Side-chain replacements in a nanobody directed at a bacterial DUF4160 domain-containing protein

The site on this bacterial DUF4160 domain-containing protein sets a problem of mixed chemistry. Glutamates and arginines lie among isoleucines, a proline and aromatic rings, spread over both loops and helices. A binder has to cover the nonpolar patches without stranding the neighbouring charges away from water or a partner. The binder here is a 120-residue nanobody (VHH). All complexes described are models, and the binding outcomes are predicted from them rather than measured.

Target sequence: MTRLHHNRNWKIEVFGREHGIPHFHLRWPDGRASIAIETLEVIIGNPPTIIIAEAREWAEINRERLWSAWHELNRR

Starting nanobody sequence: QVQLQESGGGLVQAGGSLRLSCAASGSTFSFNMMGWYRQAPGKQRELVAHSYLKGYAYYADSVKGRFTISRDNAKNTVYLQMNSLKPEDTAVYYCNAALYSPNFEETEYWGQGTQVTVSS

A model of the two together, with the target as the first chain:
Amino acid sequence: MTRLHHNRNWKIEVFGREHGIPHFHLRWPDGRASIAIETLEVIIGNPPTIIIAEAREWAEINRERLWSAWHELNRR
Amino acid sequence: QVQLQESGGGLVQAGGSLRLSCAASGSTFSFNMMGWYRQAPGKQRELVAHSYLKGYAYYADSVKGRFTISRDNAKNTVYLQMNSLKPEDTAVYYCNAALYSPNFEETEYWGQGTQVTVSS
């Protein structure tokens, strides 16, 4: 697992040994979501509107970091 | 039934170029990922490049700047342009394609491989 970003409200992490569509995990105090790296669509979870909007804004700027972490941790 | 067929392999001198193609048949949909792996004798199979549906490409460090992956989604075909070839690029090159489902399942397809030999 690599934590790519966090603040007091939410965190972005990429895990190893994952399968399926390349994705990252968004966590906040009351829950979590899995979000596709390529499209930034929510796969699983129901993040609050403000949290997913902030996470998507960060992810758009940092897309290459997400992709690099995915391939580093899930290389096959 | 989906089948992947590689072509374009062969013998080339160091510094030369080759273009590999891999066509998928038996499918009317686009794959989430199409890519290339290679395996030299006595070595483990290694990732060369991945191409994703919206255009992101990943390259192994050993081929960055020399190889370019591209795809034609209308033809379900992926290409690997290999420039500045080195003897260490000698391997069997395998085409690979993947479909991802919403529940994190994936279906993978593999070609039978094409030999690339780079002479010094």

Residues are numbered sequentially along each chain, without an antibody numbering scheme. In the starting model, the nanobody's CDR2 meets target E38, P22 and the helical residues W67 and H71. CDR3 lies against the target's G20–H23 loop and I43/I44, and its two glutamates pair with target R76. Every replacement is in the nanobody, and each variant is built on and compared with the baseline, the best design up to that point.

Variant 1. Y56K/E106H greatly reduces predicted binding. In the baseline, CDR2 Y56 rests against target W67, while CDR3 E106 forms a hydrogen bond to the backbone of target G20 and a salt bridge with R76. The variant has no reliable modelled pose, so its new contacts are unknown. It removes an acid and adds a base at a site containing arginines, which may be unfavourable, but the two effects cannot be separated. The starting design remains the baseline.

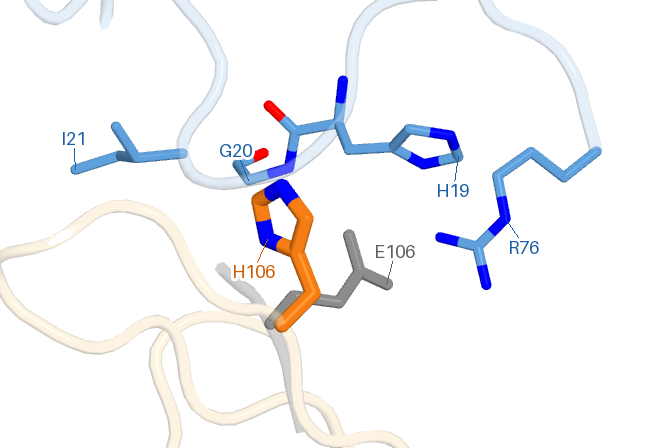
E106H near target G20, I21 and R76, with the variant overlaid on the baseline pose and the old side chain in gray, the new one in orange and target residues in blue. The close-ups each come from a single predicted structure, whose polar contacts are dashed; the description keeps to bonds found in a majority of the models.

Variant 2. With Y56D/A98M/F104Y, predicted binding falls sharply, and the baseline is kept. Nanobody Y56 gives up its ring beside target W67, and A98, a CDR3 residue with no stable target contact, becomes much larger. A hydroxyl is added to F104, which lies against target H23, I43 and I44. The complex cannot be modelled with confidence, leaving it unclear which replacement is responsible.

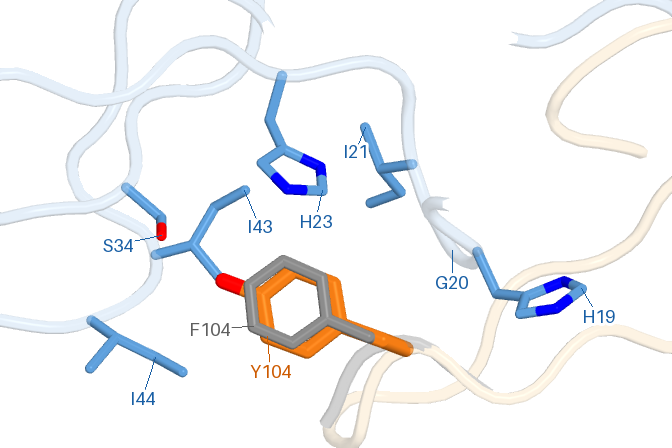
F104Y and its surroundings, including target G20, H23, I43 and I44.

Variant 3. Y52R/Y100W strongly reduces predicted binding. In CDR2, Y52 touches target P22, W67 and H71 and hydrogen-bonds to H71, while CDR3 Y100 covers target G20, I21 and P22. A flexible cation may be a poor substitute for the first ring, and tryptophan may be too large for the second position. No dependable pose emerges to test either idea, and neither replacement is retained.

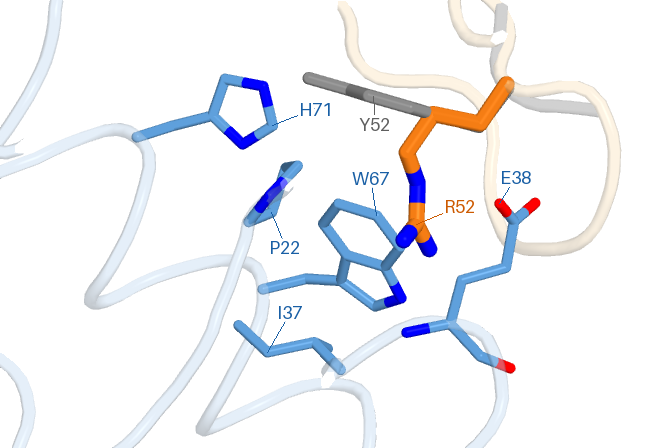
Y52R overlaid on the baseline pose near target P22, W67 and H71.

Variant 4. For L53R/Y58T/Y100F, predicted binding is much reduced and the variant is set aside. CDR2 L53 binds target E38 through a backbone hydrogen bond, which does not call for a positive side chain. Threonine removes the CDR2 ring that Y58 places against target H71, and phenylalanine removes the hydroxyl of Y100. Without a well-defined complex, the loss cannot be assigned to any one of these.

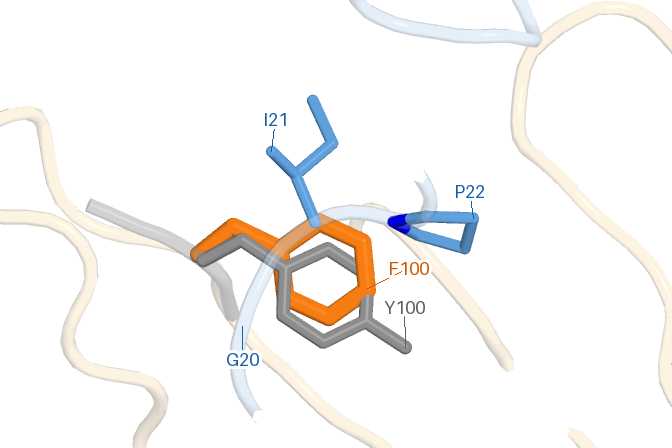
Y100F overlaid on the baseline pose beside target G20, I21 and P22.

Variant 5. H50S/Y52V/K54F lowers predicted binding by a wide margin. Nanobody H50 and Y52 supply both hydrogen bonds to target H71, and the shorter serine and valine probably cannot reach it. The third replacement puts a ring where K54 lies along target E38. No pose is predicted with confidence, and the baseline stands.

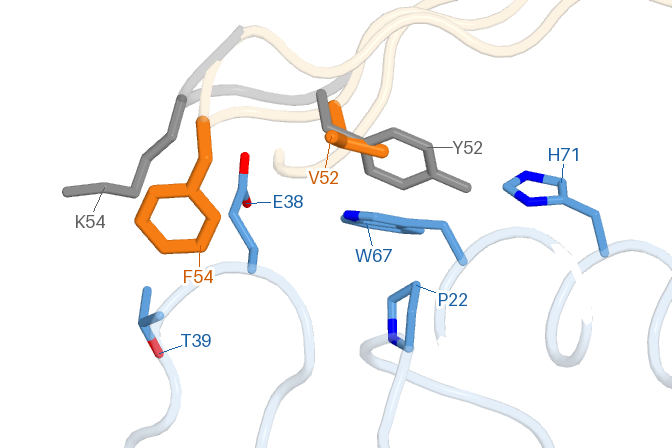
Y52V and K54F overlaid on the baseline pose, with target P22, E38, W67 and H71.

Variant 6. K54L/E106V improves predicted binding. Nanobody L54 keeps both the backbone hydrogen bond and the packing that lysine makes with target E38, suggesting that the positive charge is dispensable. V106 gives up the glutamate's hydrogen bond to target G20 and salt bridge with R76, and instead sits against G20 and I21. Nearby, nanobody F104 gains target E41 but loses H23, and Y100 loses G20 and P22. Nonpolar contact may suit this loop better than a carboxylate that is costly to desolvate, although neither replacement is tested alone. Both enter the baseline.

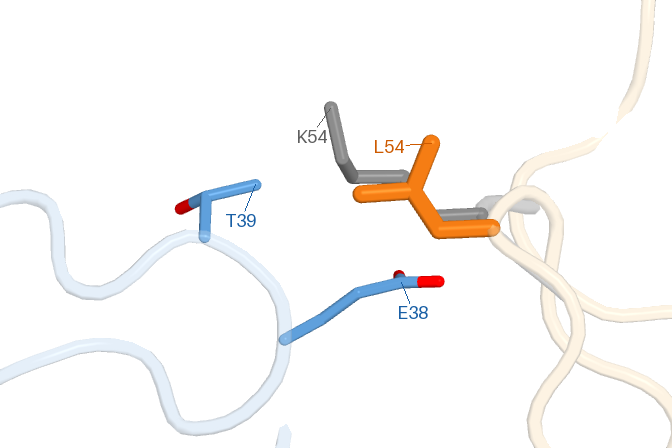
K54L beside target E38 and T39.

Variant 7. Predicted binding is greatly reduced by Y52N/L54F/G55S. Asparagine can form hydrogen bonds but lacks the broad face that nanobody Y52 offers to target P22, W67 and H71. The other two replacements add bulk near target E38, which G55 only grazes, and losing glycine may restrict the CDR2 turn. These remain conjectures because the model settles on no reliable pose. The baseline does not change.

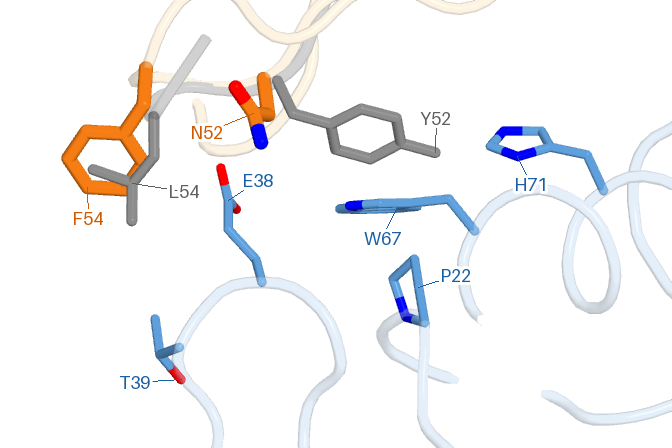
Y52N and L54F overlaid on the baseline pose near target P22, E38, W67 and H71.

Variant 8. Y52H/Y56P/Y58W markedly reduces predicted binding and is not adopted. Nanobody H52 keeps the hydrogen bond to target H71 and the contact with W67, but no longer packs against P22 or H71. P56 touches target E64 and W67, and W58 stays on H71. Nanobody H50 loses its hydrogen bond to H71, and both backbone hydrogen bonds from L53 and L54 to target E38 disappear. New contacts, including a hydrogen bond from nanobody N32 to E38, apparently do not compensate. The pattern suggests a displaced CDR2, perhaps owing to the rigid proline.

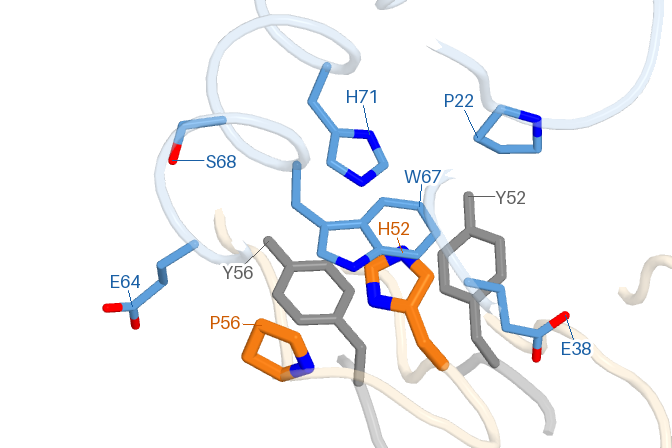
Y52H and Y56P among target P22, E38, E64, W67 and H71.

Variant 9. H50Q/Y56L also brings a large reduction in predicted binding. Glutamine might not reproduce the hydrogen bond from nanobody H50 to target H71. Leucine offers target W67 a purely aliphatic surface in place of the ring and hydroxyl of Y56. The variant's placement is too uncertain to distinguish these effects, and both replacements are dropped.

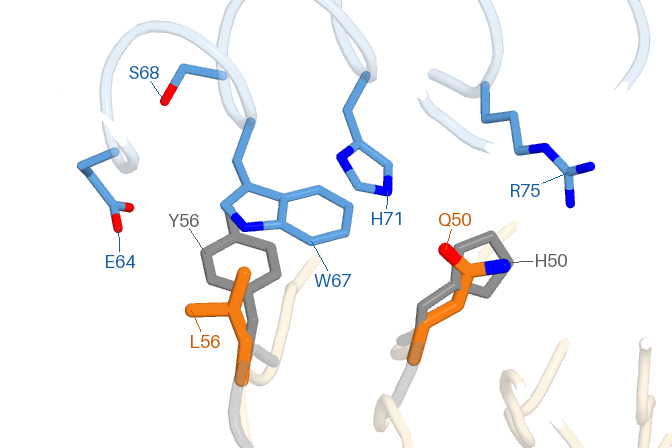
Y56L and H50Q overlaid on the baseline pose near target E64, W67 and H71.

Variant 10. Y52I alone is enough to reduce predicted binding severely. The nanobody adopts a different pose, in which I52 meets target A53, E54 and E57 instead of P22, W67 and H71. Hydrophobicity by itself therefore seems insufficient here. The tyrosine's combination of a large flat ring and a hydroxyl probably helps to locate the nanobody, consistent with the losses in variants 3, 5, 7 and 8. Y52 stays in the baseline.

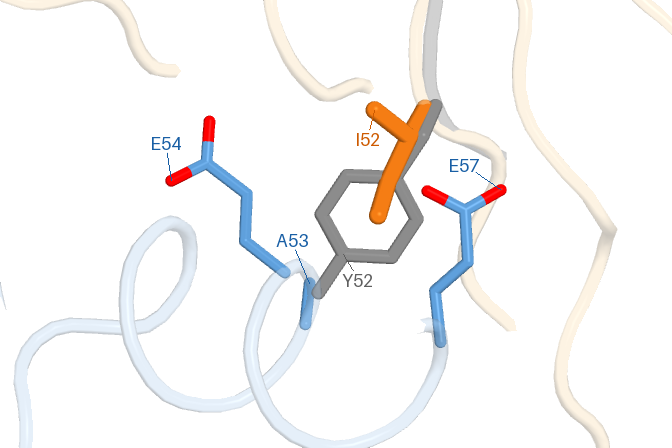
Y52I beside target A53, E54 and E57, with the baseline nanobody overlaid on the variant's pose.

Variant 11. With Y56I/Y58N, predicted binding is far below that of the baseline, which is retained. The pair removes two CDR2 rings at once, one from target W67 and the other from H71. Less complete coverage of this helix is a plausible cause, but there is no trustworthy pose to confirm it.

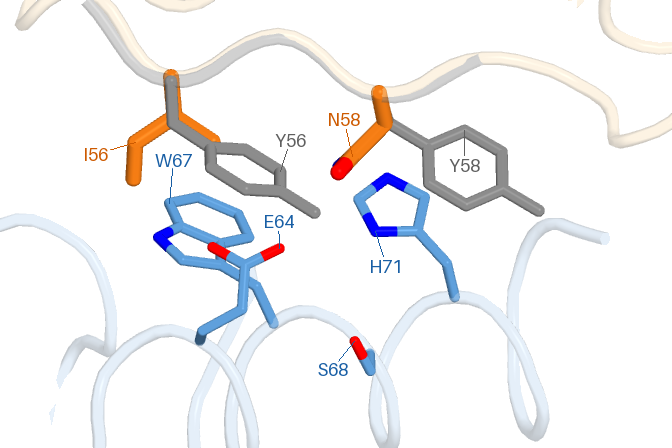
Y56I and Y58N overlaid on the baseline pose near target E64, W67, S68 and H71.

Variant 12. Predicted binding is improved by A57I/L99R/F104Y. Nanobody Y104 keeps the phenylalanine's packing against target I21 and I43 and adds a hydrogen bond to E41. Tyrosine suits such a boundary, with its ring on nonpolar side chains and its hydroxyl at a carboxylate. Positions 57 in CDR2 and 99 in CDR3 make no lasting target contact before or after, though indirect effects cannot be excluded. The gain comes despite a potentially repulsive approach of framework R45 to target R76. All three replacements are carried forward.

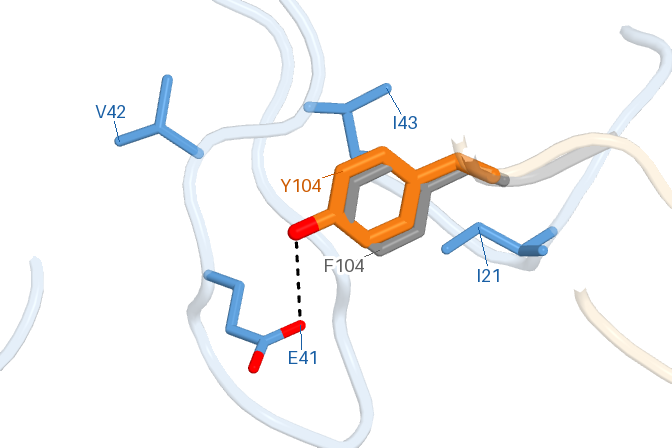
F104Y with target I21, E41, V42 and I43.

Variant 13. L54T/Y58H/V106E reduces predicted binding substantially, so the baseline is kept. Nanobody T54 adds a hydrogen bond to target E38, although L53 loses its backbone bond to that residue, and H58 still touches target H71. E106 restores the salt bridge with target R76 but gives up contact with I21. Nanobody Y100 regains target G20 and P22, and R45 no longer approaches R76. The contacts do not clearly explain so large a loss, but the added polar interactions evidently do not offset it.

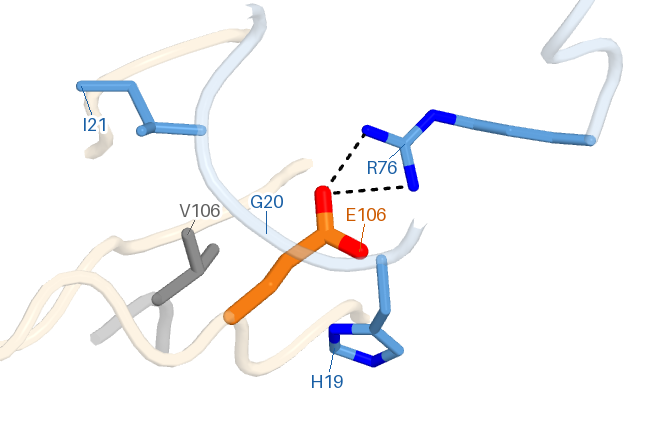
V106E near target H19, G20, I21 and R76.

Variant 14. L54T/Y104F/V106E causes a steep fall in predicted binding and changes the pose. Nanobody T54 leaves target E38 for the backbone of V42 and I43, F104 moves to target R32, A33 and I44, and E106 only brushes target H19. L54T and V106E are shared with variant 13, which supports a preference for nonpolar side chains at one or both positions. None of the three is kept.

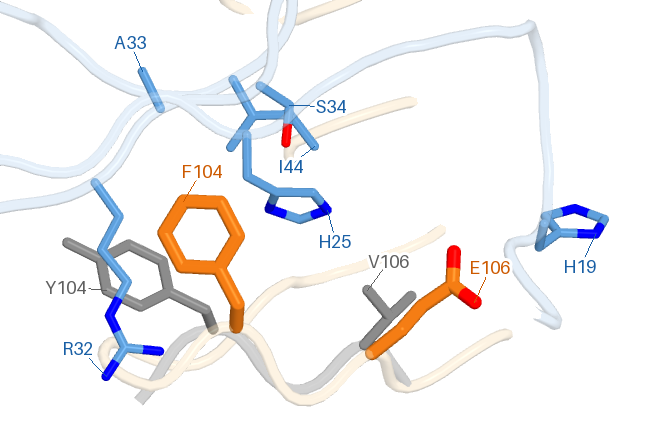
Y104F and V106E near target H19, R32, A33 and I44, with the baseline nanobody overlaid on the variant's pose.

Variant 15. The single replacement Y56D improves predicted binding and joins the baseline. Where tyrosine only packs against target W67, aspartate keeps that contact, hydrogen-bonds to W67 and forms a salt bridge with target R63. A short acid probably fits because it serves both partners at once, which lysine, proline, leucine and isoleucine cannot. The neighbours adjust: nanobody H50 exchanges its hydrogen bond to target H71 for packing, framework L47 reaches H71, and Y52 packs on target E38 instead of P22 and H71. The loss in variant 2, which contains both Y56D and F104Y, may therefore reflect A98M or the different background.

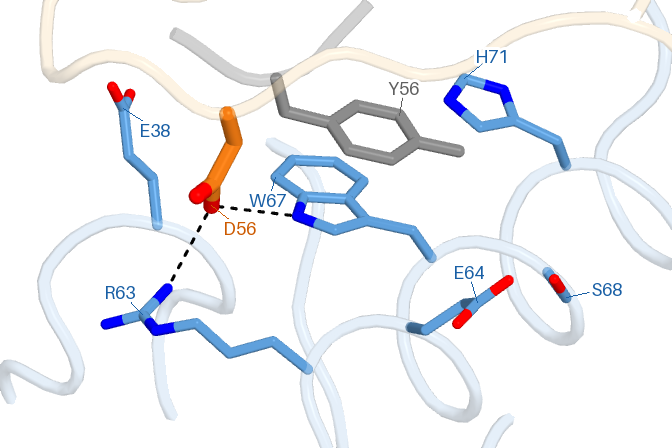
Y56D with target R63, E64, W67 and H71.

Variant 16. V106Y reduces predicted binding. Nanobody Y106 still touches target G20 and adds a hydrogen bond to R76, but loses the valine's contact with I21. The hydrogen bond from nanobody Y104 to target E41 also disappears, suggesting that the larger ring disturbs the seating of CDR3. Valine is retained.

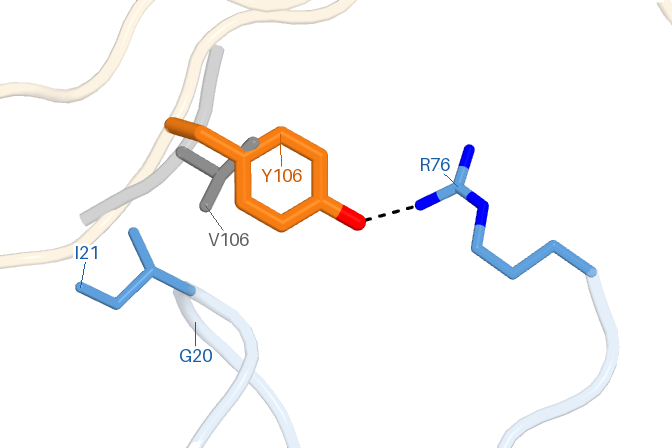
V106Y beside target G20, I21 and R76.

The best design overall is variant 15, which carries K54L/Y56D/A57I/L99R/F104Y/E106V. Its interface is modelled with confidence, and its predicted binding is greatly improved over that of the starting nanobody.

Final nanobody sequence: QVQLQESGGGLVQAGGSLRLSCAASGSTFSFNMMGWYRQAPGKQRELVAHSYLLGDIYYADSVKGRFTISRDNAKNTVYLQMNSLKPEDTAVYYCNAARYSPNYEVTEYWGQGTQVTVSS

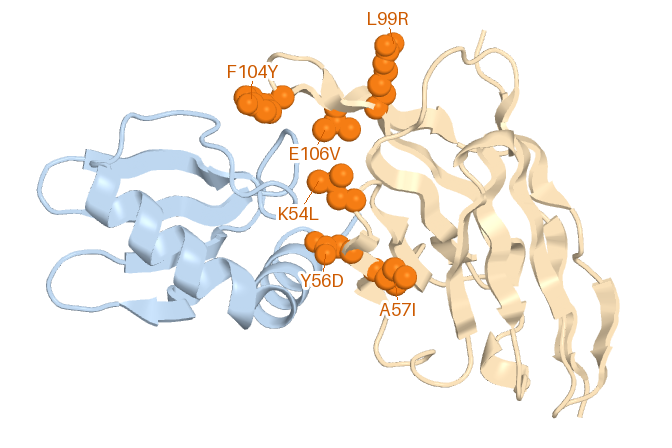
The whole final complex, with the target in pale blue, the nanobody in pale orange and side chains that differ from the start as orange spheres.

On the target helix bearing R63, W67 and H71, the predictions favour a tyrosine at nanobody position 52, packed on W67 and hydrogen-bonded to H71, and an aspartate at 56 that engages R63 and W67. Nanobody L47, H50 and Y58 complete the cover of H71, although H50 and Y58 are replaced only in combinations. Target E38 is held by the nanobody backbone at 53 and 54, with leucine the favoured side chain among those tried at 54.

In CDR3, the predictions favour Y100 and a compact, nonpolar V106 against target I21, together with Y104 spanning I21, I43 and the carboxylate of E41. Target R76 is met by framework Y37 and a salt bridge from nanobody E108, neither of which is varied. The models argue against replacing Y52, disrupting the CDR2 backbone bonds to target E38, or giving up contact with target I21 at position 106 for another polar bond to R76.